The target is an NYN domain-containing protein from Cyanobacteriota. Its binding site combines a helical patch of aromatic and methionine side chains with surrounding polar and charged residues.

Target sequence: MQLVPRPSHSSFPENSSLGKTSQYKQLIPSDPEERVVILIDGANLFYAAMQLGMEIDYTRLLQCLTGDRSLVRAYFYTGVDRANEKQQRFLLWMRHNGFRVVSKELIQHPDGSKKADLNIEMAVDMITLSQHCDTIILLSGTGDLTYAVDHVSYRGVKIEVVSLPTMTSDSLIHVSDHFIDLTHLKPNIEKLRPAQERIPD

Starting minibinder, 83 residues: GNPGSKKTTFTAKTELKDKNEYNYLFQRLITKAINQAEKKLGIPKSELSELGSGFDDPDILRARIEEKGGKTYLIVSLTIEQQ

Modelled complex:
């Protein structure tokens, strides 16, 4: 089963700005013995969804990314605002639907924005989990993870980065084995809306 | 349609010089849009923040990239519907 439309030698569109890349999507991505871990930067995924104009179906997301491979565990990293009851209900749902949630309290900055940086947590978990999987699928774009990705890749674990090109540092793409443009996954991971709300093609 | 309902859109924009700053800049732009909405609509930030912090609806919160003059811009739009 293909997780993306017609994977080619490259996981990028044929007009990739990354130049020459080595891609695994030409191979059949349905090895049931391949053990996969999925690590999701929750903020990155939400912002990508807003750029793509979609609501994410998280059950379909796991199915799409995993394919016929063996999912070890999916991790969802997010900053939390304890006063946000909608977020708390969402995270409870996530825990009951195949995700391990790793959370950290949001810190307010002087400009009024709120931020939580979970890159250290993701890097530590990546290194630990690499001993128990064949492939890590990373939904993030930060160059802060480049060193950890390079380290894990040197140990023989495949790294698939899933994000938008506009949100992904070139250094992270350079050290990954495969970059998957989230734009191409949209039909398979977006929530389905009632037909009467859809705009005809 | 909803006769009597009104939608107001608040937009904020910044240059995206470093892709590593994307998430940070997005949050700054959301904050700016919320501040604009509070000022114009008179709705408390706590009420607007509740709407914004649960955003997974593209009809409420959207982003886009604009390339212009050799520069890249991140643009965030927040749409508030009032009865």
């Amino acid at each position: 089963m293909q997780l993306v439309p017609r994977p080619s030698h490259s996981s990028f569109p044929e007009n990739s700005s990354l130049g020459k890349t080595s891609q695994y999507k030409q191979l059949i991505p349905s090895d049931p013995e391949e053990r996969v871990v999925i690590l999701i930067d929750g903020a990155n995924l939400f912002y990508a969804a807003m750029q793509l104009g979609m609501e994410i179906d998280y059950t379909r997301l796991l199915q799409c990314l995993t394919g016929d491979r063996s999912l070890v565990r999916a991790y969802f990293y997010t900053g939390v605002d304890r006063a946000n009851e909608k977020q708390q209900r969402f995270l409870l749902w996530m825990r009951h639907n195949g995700f391990r949630v790793v959370s950290k309290e949001l810190i307010q900055h002087p400009d009024g924005s709120k931020k939580a940086d979970l890159n250290i947590e993701m890097a530590v978990d990546m290194i630990t989990l690499s001993q128990h999987c064949d492939t890590i699928i990373l939904l993030s774009g930060t160059g802060d993870l480049t060193y950890a990705v390079d380290h894990v890749s040197y140990r023989g674990v495949k790294i698939e980065v899933v994000s938008l090109p506009t949100m992904t540092s070139d250094s992270l793409i350079h050290v990954s084995d495969h970059f998957i443009d989230l734009t191409h996954l949209k039909p398979n991971i977006e929530k389905l809306r009632p037909a009467q709300e859809r705009i005809p093609d | 349609g909803n006769p009597g309902s009104k939608k107001t859109t608040f937009t904020a924009k910044t240059e995206l010089k470093d892709k590593n700053e994307y998430n940070y800049l997005f949050q700054r732009l959301i904050t700016k849009a919320i501040n604009q909405a509070e000022k114009k609509l008179g709705i408390p930030k706590s009420e607007l923040s509740e709407l914004g912090s649960g955003f997974d609806d593209p009809d409420i919160l959207r982003a886009r990239i604009e390339e212009k003059g050799g520069k890249t811009y991140l643009i965030v739009s927040l749409t508030i519907e009032q009865q």

All structures and outcomes here are computed predictions, plausible but untested at the bench. The template is the best design so far, and residues belong to the binder unless marked as the target's.

## Round 1: Phe26→Ala

Phe26, in the first helix, rests against target Tyr47 and Met50. With alanine there, the design ranks better and becomes the template. Ala26 still touches target Tyr47, while Ile30 now reaches target Met50, although Arg28 and Thr31 lose contacts. The smaller side chain probably lets the helix settle differently against this patch.

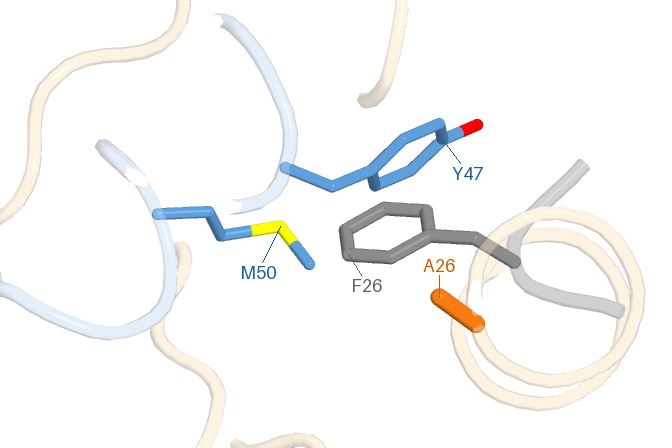
Phe26→Ala beside target Tyr47 and Met50, with the old side chain gray, the new one orange and target residues blue. Each close-up shows one of several predicted models, with close polar atoms joined by dashes; the text counts only contacts that most of the models share.

## Round 2: Gln27→Arg, Phe55→Gln

In the template, helix residue Gln27 contacts target Ser113 and hydrogen-bonds to the target's Lys114 backbone. Loop residue Phe55 grazes target Phe46. Predicted affinity falls, so the template stays. Arg27 keeps those contacts but approaches target Lys115, suggesting charge repulsion, while Gln55 reaches target Lys86 and Phe90.

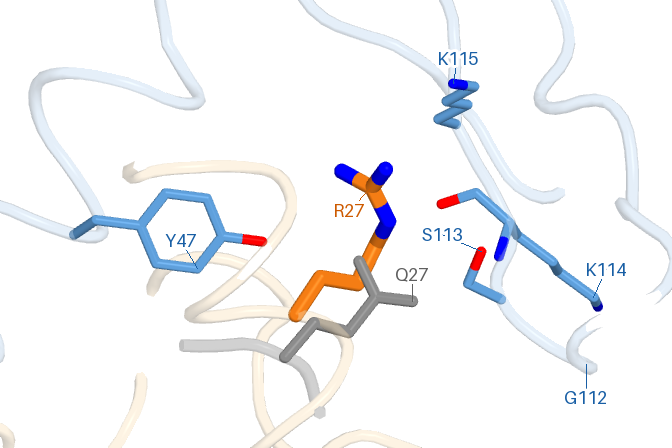
Gln27→Arg near target Ser113, Lys114 and Lys115.

## Round 3: Gln27→Arg, Arg62→Ser, Ile65→Val

The Gln27 change returns with two in the second strand. There, Arg62 hydrogen-bonds to the target's Met50 backbone and contacts target Gly53, while Ile65 meets target Thr166. This variant ranks far worse and is dropped. Val65 keeps its contact, but Ser62 loses the hydrogen bond and Arg27 again sits near target Lys115. Both could contribute.

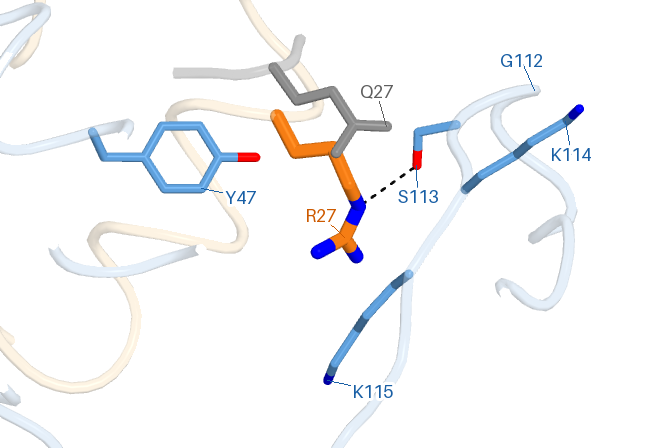
Gln27→Arg with target Tyr47 and Gly112 through Lys115.

## Round 4: Phe55→Leu, Asp56→Arg, Arg62→Tyr

Phe55 and Asp56 brush target Phe46, Asp56 also skims target Glu55, and Arg62 holds the target's Met50 backbone. The modelled interaction gets much weaker, and nothing is kept. Leu55 adds little and Arg56 contacts target Glu55. Tyr62 retains target Gly53 but lacks the hydrogen bond, a plausible cost.

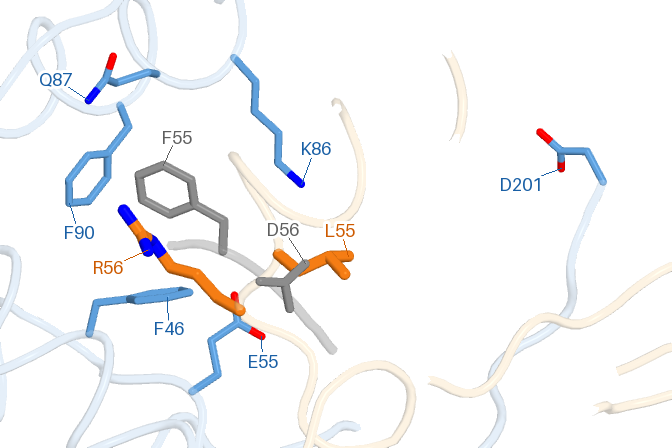
Asp56→Arg and Phe55→Leu near target Phe46, Glu55 and Phe90.

## Round 5: Gln27→Arg

Gln27, the partner of target Ser113 and Lys114, now changes alone. The design ranks worse, so glutamine stays. Arg27 lies along target Ser113 through Lys115 without the backbone hydrogen bond. On this template, a positive charge beside lysine appears to be a poor trade.

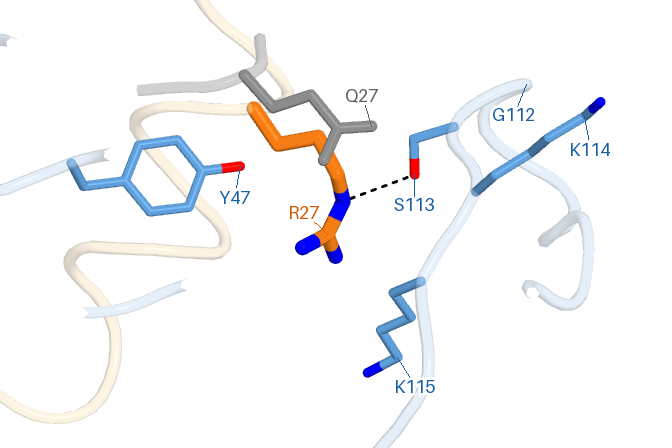
Gln27→Arg alongside target Ser113 through Lys115.

## Round 6: Gly54→Met, Leu61→Ile, Arg62→Ile

Loop residue Gly54 has no steady partner, whereas Leu61 and Arg62 both engage target Met50. Predicted affinity falls sharply, and the set is discarded. Ile61 preserves its packing, but Met54 and Ile62 make only glancing contacts. Suspicion again falls on the missing Arg62 hydrogen bond.

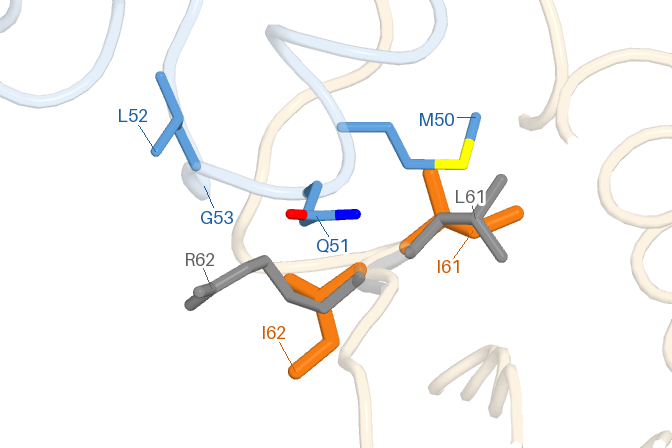
Arg62→Ile and Leu61→Ile beside target Met50 through Gly53.

## Round 7: Gly54→Phe, Phe55→Asn

These loop positions offer only Phe55's light touch on target Phe46. The ranking is about the same, and the template stands. Phe54 lies against target Lys86, Gln87 and Phe90, and Asn55 hydrogen-bonds to the target's Ile56 backbone. Why these additions bring no gain is unclear.

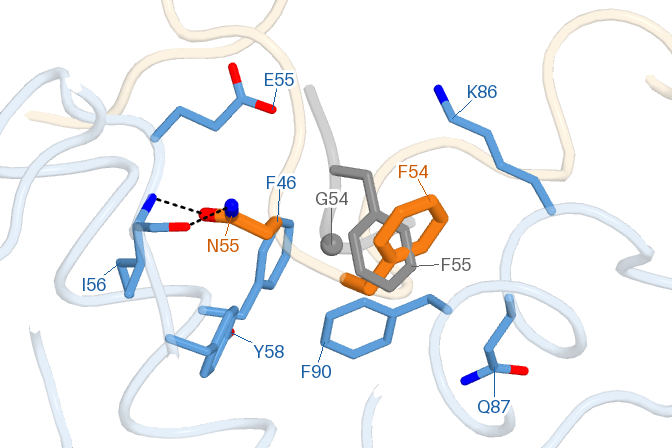
Gly54→Phe and Phe55→Asn near target Ile56, Lys86, Gln87 and Phe90.

## Round 8: Gln27→Phe, Phe55→His, Arg62→Val

Gln27 and Arg62 each hydrogen-bond to target backbone, while Phe55 skims target Phe46. The combination is predicted to diminish binding greatly and is dropped. The model cannot place this binder reliably, so its contacts are unknown. Replacing both hydrogen-bonding residues with hydrophobic ones may be responsible.

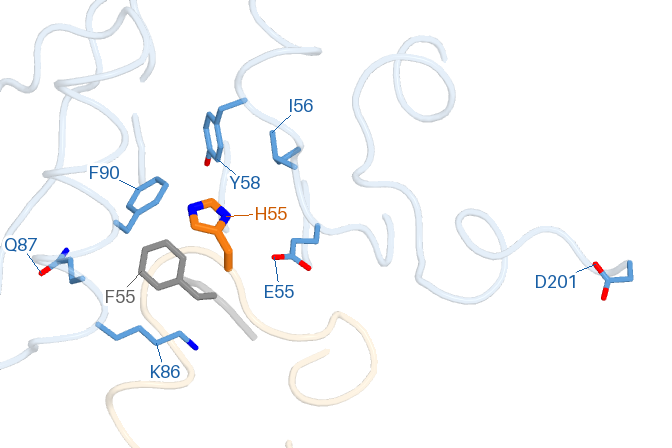
Phe55→His with target Glu55, Ile56, Tyr58 and Phe90.

## Round 9: Phe55→Ser, Asp57→Ser, Arg62→Ser

Besides Phe55 near target Phe46 and Arg62 at target Met50, this changes Asp57, which forms a salt bridge with target Arg193. The variant ranks worse and is set aside. Ser55 hydrogen-bonds to target Arg193, but Ser57 disengages, and positions 62 and 63 both lose hydrogen bonds to target Met50. The strand probably sits less securely.

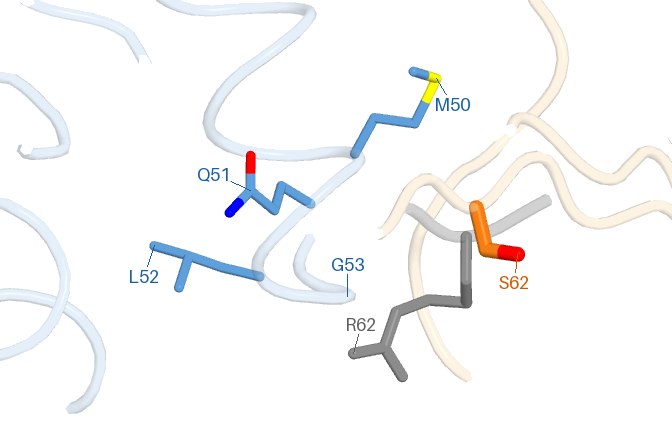
Arg62→Ser beside target Met50 through Gly53.

## Round 10: Gly54→Tyr

Gly54 has no lasting contact to give up. Predicted affinity is essentially unchanged, so glycine remains. Tyr54 only brushes target Lys86, apparently burying too little surface to matter.

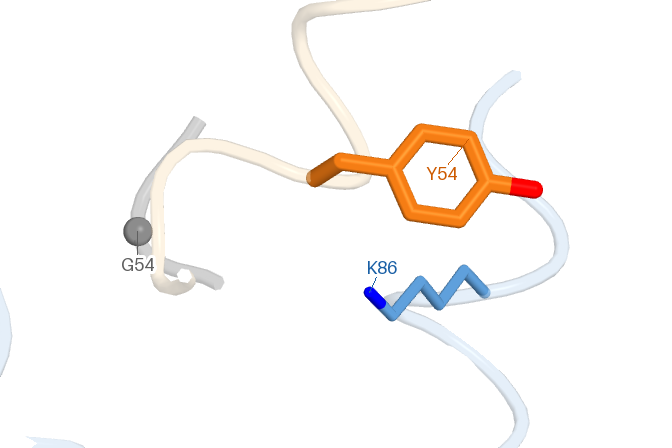
Gly54→Tyr near target Lys86, with the old binder overlaid on the new pose.

## Round 11: Tyr24→Asp, Phe55→Gln, Asp56→Ala

Helix residue Tyr24 hydrogen-bonds to target Asp111 and leans on target Lys115, while Phe55 and Asp56 sit loosely by target Phe46. The modelled interaction gets stronger, and all three changes enter the template.

Asp24 forms a salt bridge with target Lys115, and Arg28 regains one with target Asp111. Gln55 hydrogen-bonds to the target's Ile56 backbone, and Ala56 nestles against target Phe46, Ala49 and Met50. Gln27, however, loses target Ser113 and Lys114. Charge pairing and nonpolar packing both plausibly help, but their shares cannot be separated.

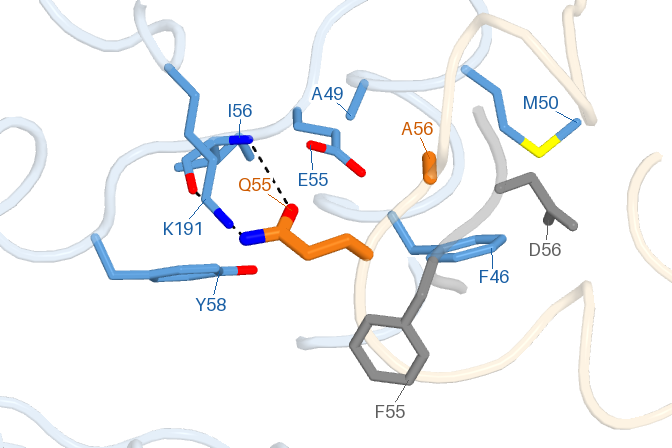
Phe55→Gln and Asp56→Ala near target Phe46, Ala49, Met50 and Ile56.

## Round 12: Gln27→Arg, Gly52→Thr

Gln27 now hydrogen-bonds to target Tyr47, and Gly52, in the second helix, grazes target Phe46. The pair is predicted to boost binding and is carried forward. Arg27 hydrogen-bonds to target Ser113, Asn23 gains a hydrogen bond to target Asn44, and Thr52 remains peripheral.

Arg27 still neighbors target Lys115, but Asp24 may now offset the repulsion, which would explain the contrast with round 5. A contribution from Thr52 cannot be excluded.

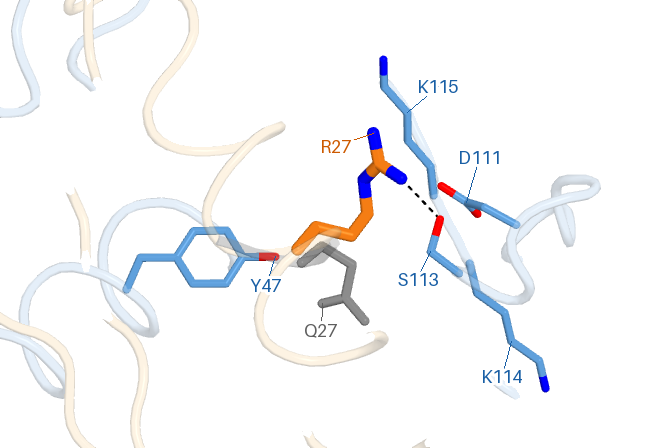
Gln27→Arg among target Tyr47, Asp111, Ser113 and Lys115.

## Round 13: Asp57→Ile, Ile65→Val, Ile80→Leu

Asp57 now lies near the like-charged target Glu55, Ile65 touches target Thr166, and third-strand Ile80 has no steady partner. The ranking holds level, leaving the template in place. Ile57 contacts target Glu55 and Val65 keeps its partner, but Ala56 loses target Ala49 and Met50. Relieved repulsion and lost packing may cancel.

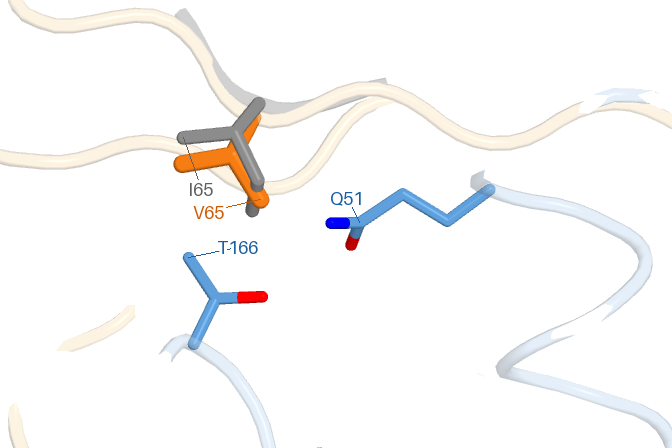
Ile65→Val near target Gln51 and Thr166.

## Round 14: Leu51→Lys, Ala56→Pro

Second-helix Leu51 skims target Lys86, and Ala56 rests on target Phe46, Ala49 and Met50. The modelled interaction is about as strong, and neither change is kept. Both replacements keep the same partners, suggesting that compact, nonpolar proline can do alanine's job.

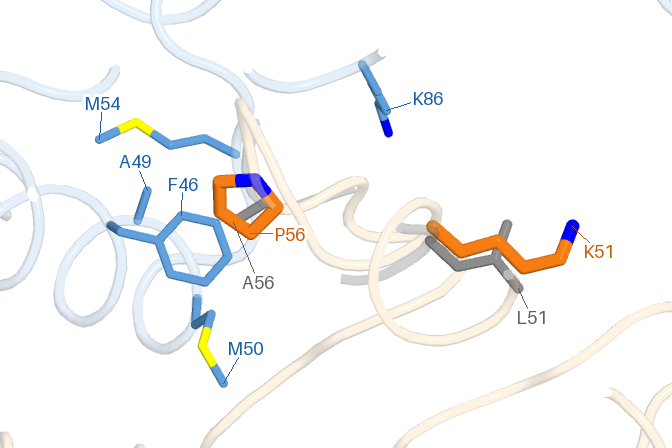
Ala56→Pro and Leu51→Lys with target Phe46, Ala49, Met50 and Lys86.

## Round 15: Lys68→Glu, Ile75→Val

Neither strand residue steadily touches the target. Predicted affinity hardly moves, and the template is retained. The replacements also stay clear of the interface, which likely explains the result.

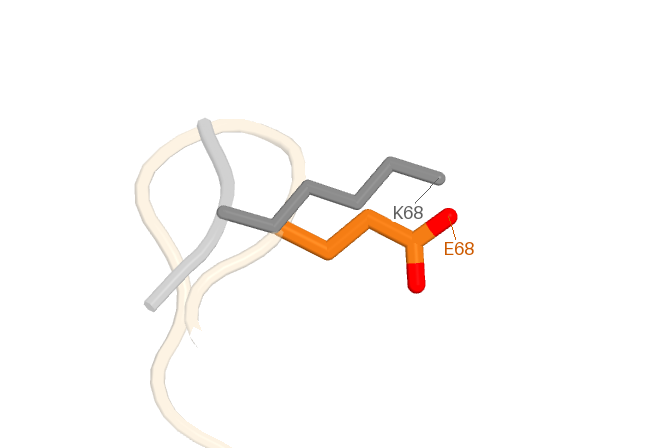
Lys68→Glu, with no target residue close enough to draw.

## Round 16: Tyr22→Glu

Tyr22, in the first helix, packs against target Tyr47 and Met167 and hydrogen-bonds to target Gln51. The variant ranks far worse, so tyrosine stays. Glu22 instead forms a salt bridge with target Arg95, while Asn20 and Ala56 lose contacts. Removing the aromatic anchor seems to shift the whole binder.

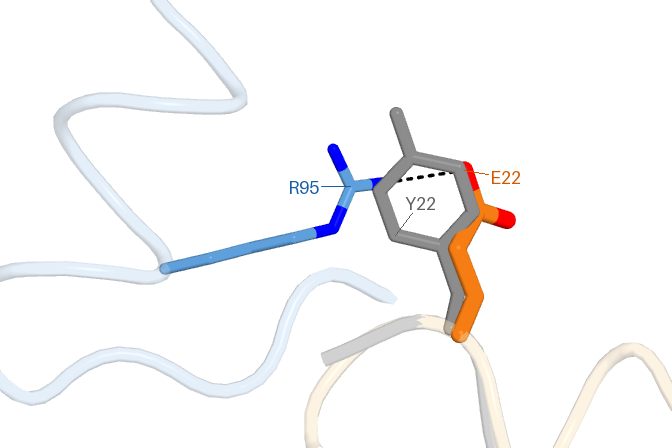
Tyr22→Glu near target Arg95, with the old binder overlaid on the new pose.

## What the predictions favor

The best design is the round 12 template, which ranks far better than the start. It carries Tyr24→Asp, Phe26→Ala, Gln27→Arg, Gly52→Thr, Phe55→Gln and Asp56→Ala.

Final sequence: GNPGSKKTTFTAKTELKDKNEYNDLARRLITKAINQAEKKLGIPKSELSELTSGQADPDILRARIEEKGGKTYLIVSLTIEQQ

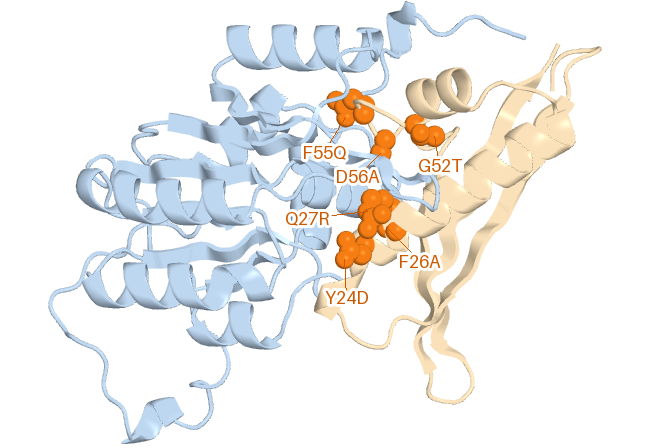
The final complex, with the target pale blue, the binder pale orange and side chains that differ from the start as orange spheres.

The predictions favor close packing over target Phe46, Tyr47 and Met50: aromatic Tyr22, small nonpolar residues at 26 and 56, and aliphatic Ile30 and Leu61. Around that core, Asn20, Gln55, Arg62 and Ala63 hydrogen-bond to target backbone, while Lys19 and Asp24 pair with target Asp170 and Lys115, respectively. Arg27 is favored only in the background containing Asp24, Thr52 and the revised loop.

The model argues against glutamate at 22, a bulky ring at 26 and an uncompensated positive charge beside target Lys115. It also favors keeping Arg62, since every variant lacking it ranks worse, although none changes it alone. Extra bulk at 54 and the changes tried away from the interface bring no predicted benefit.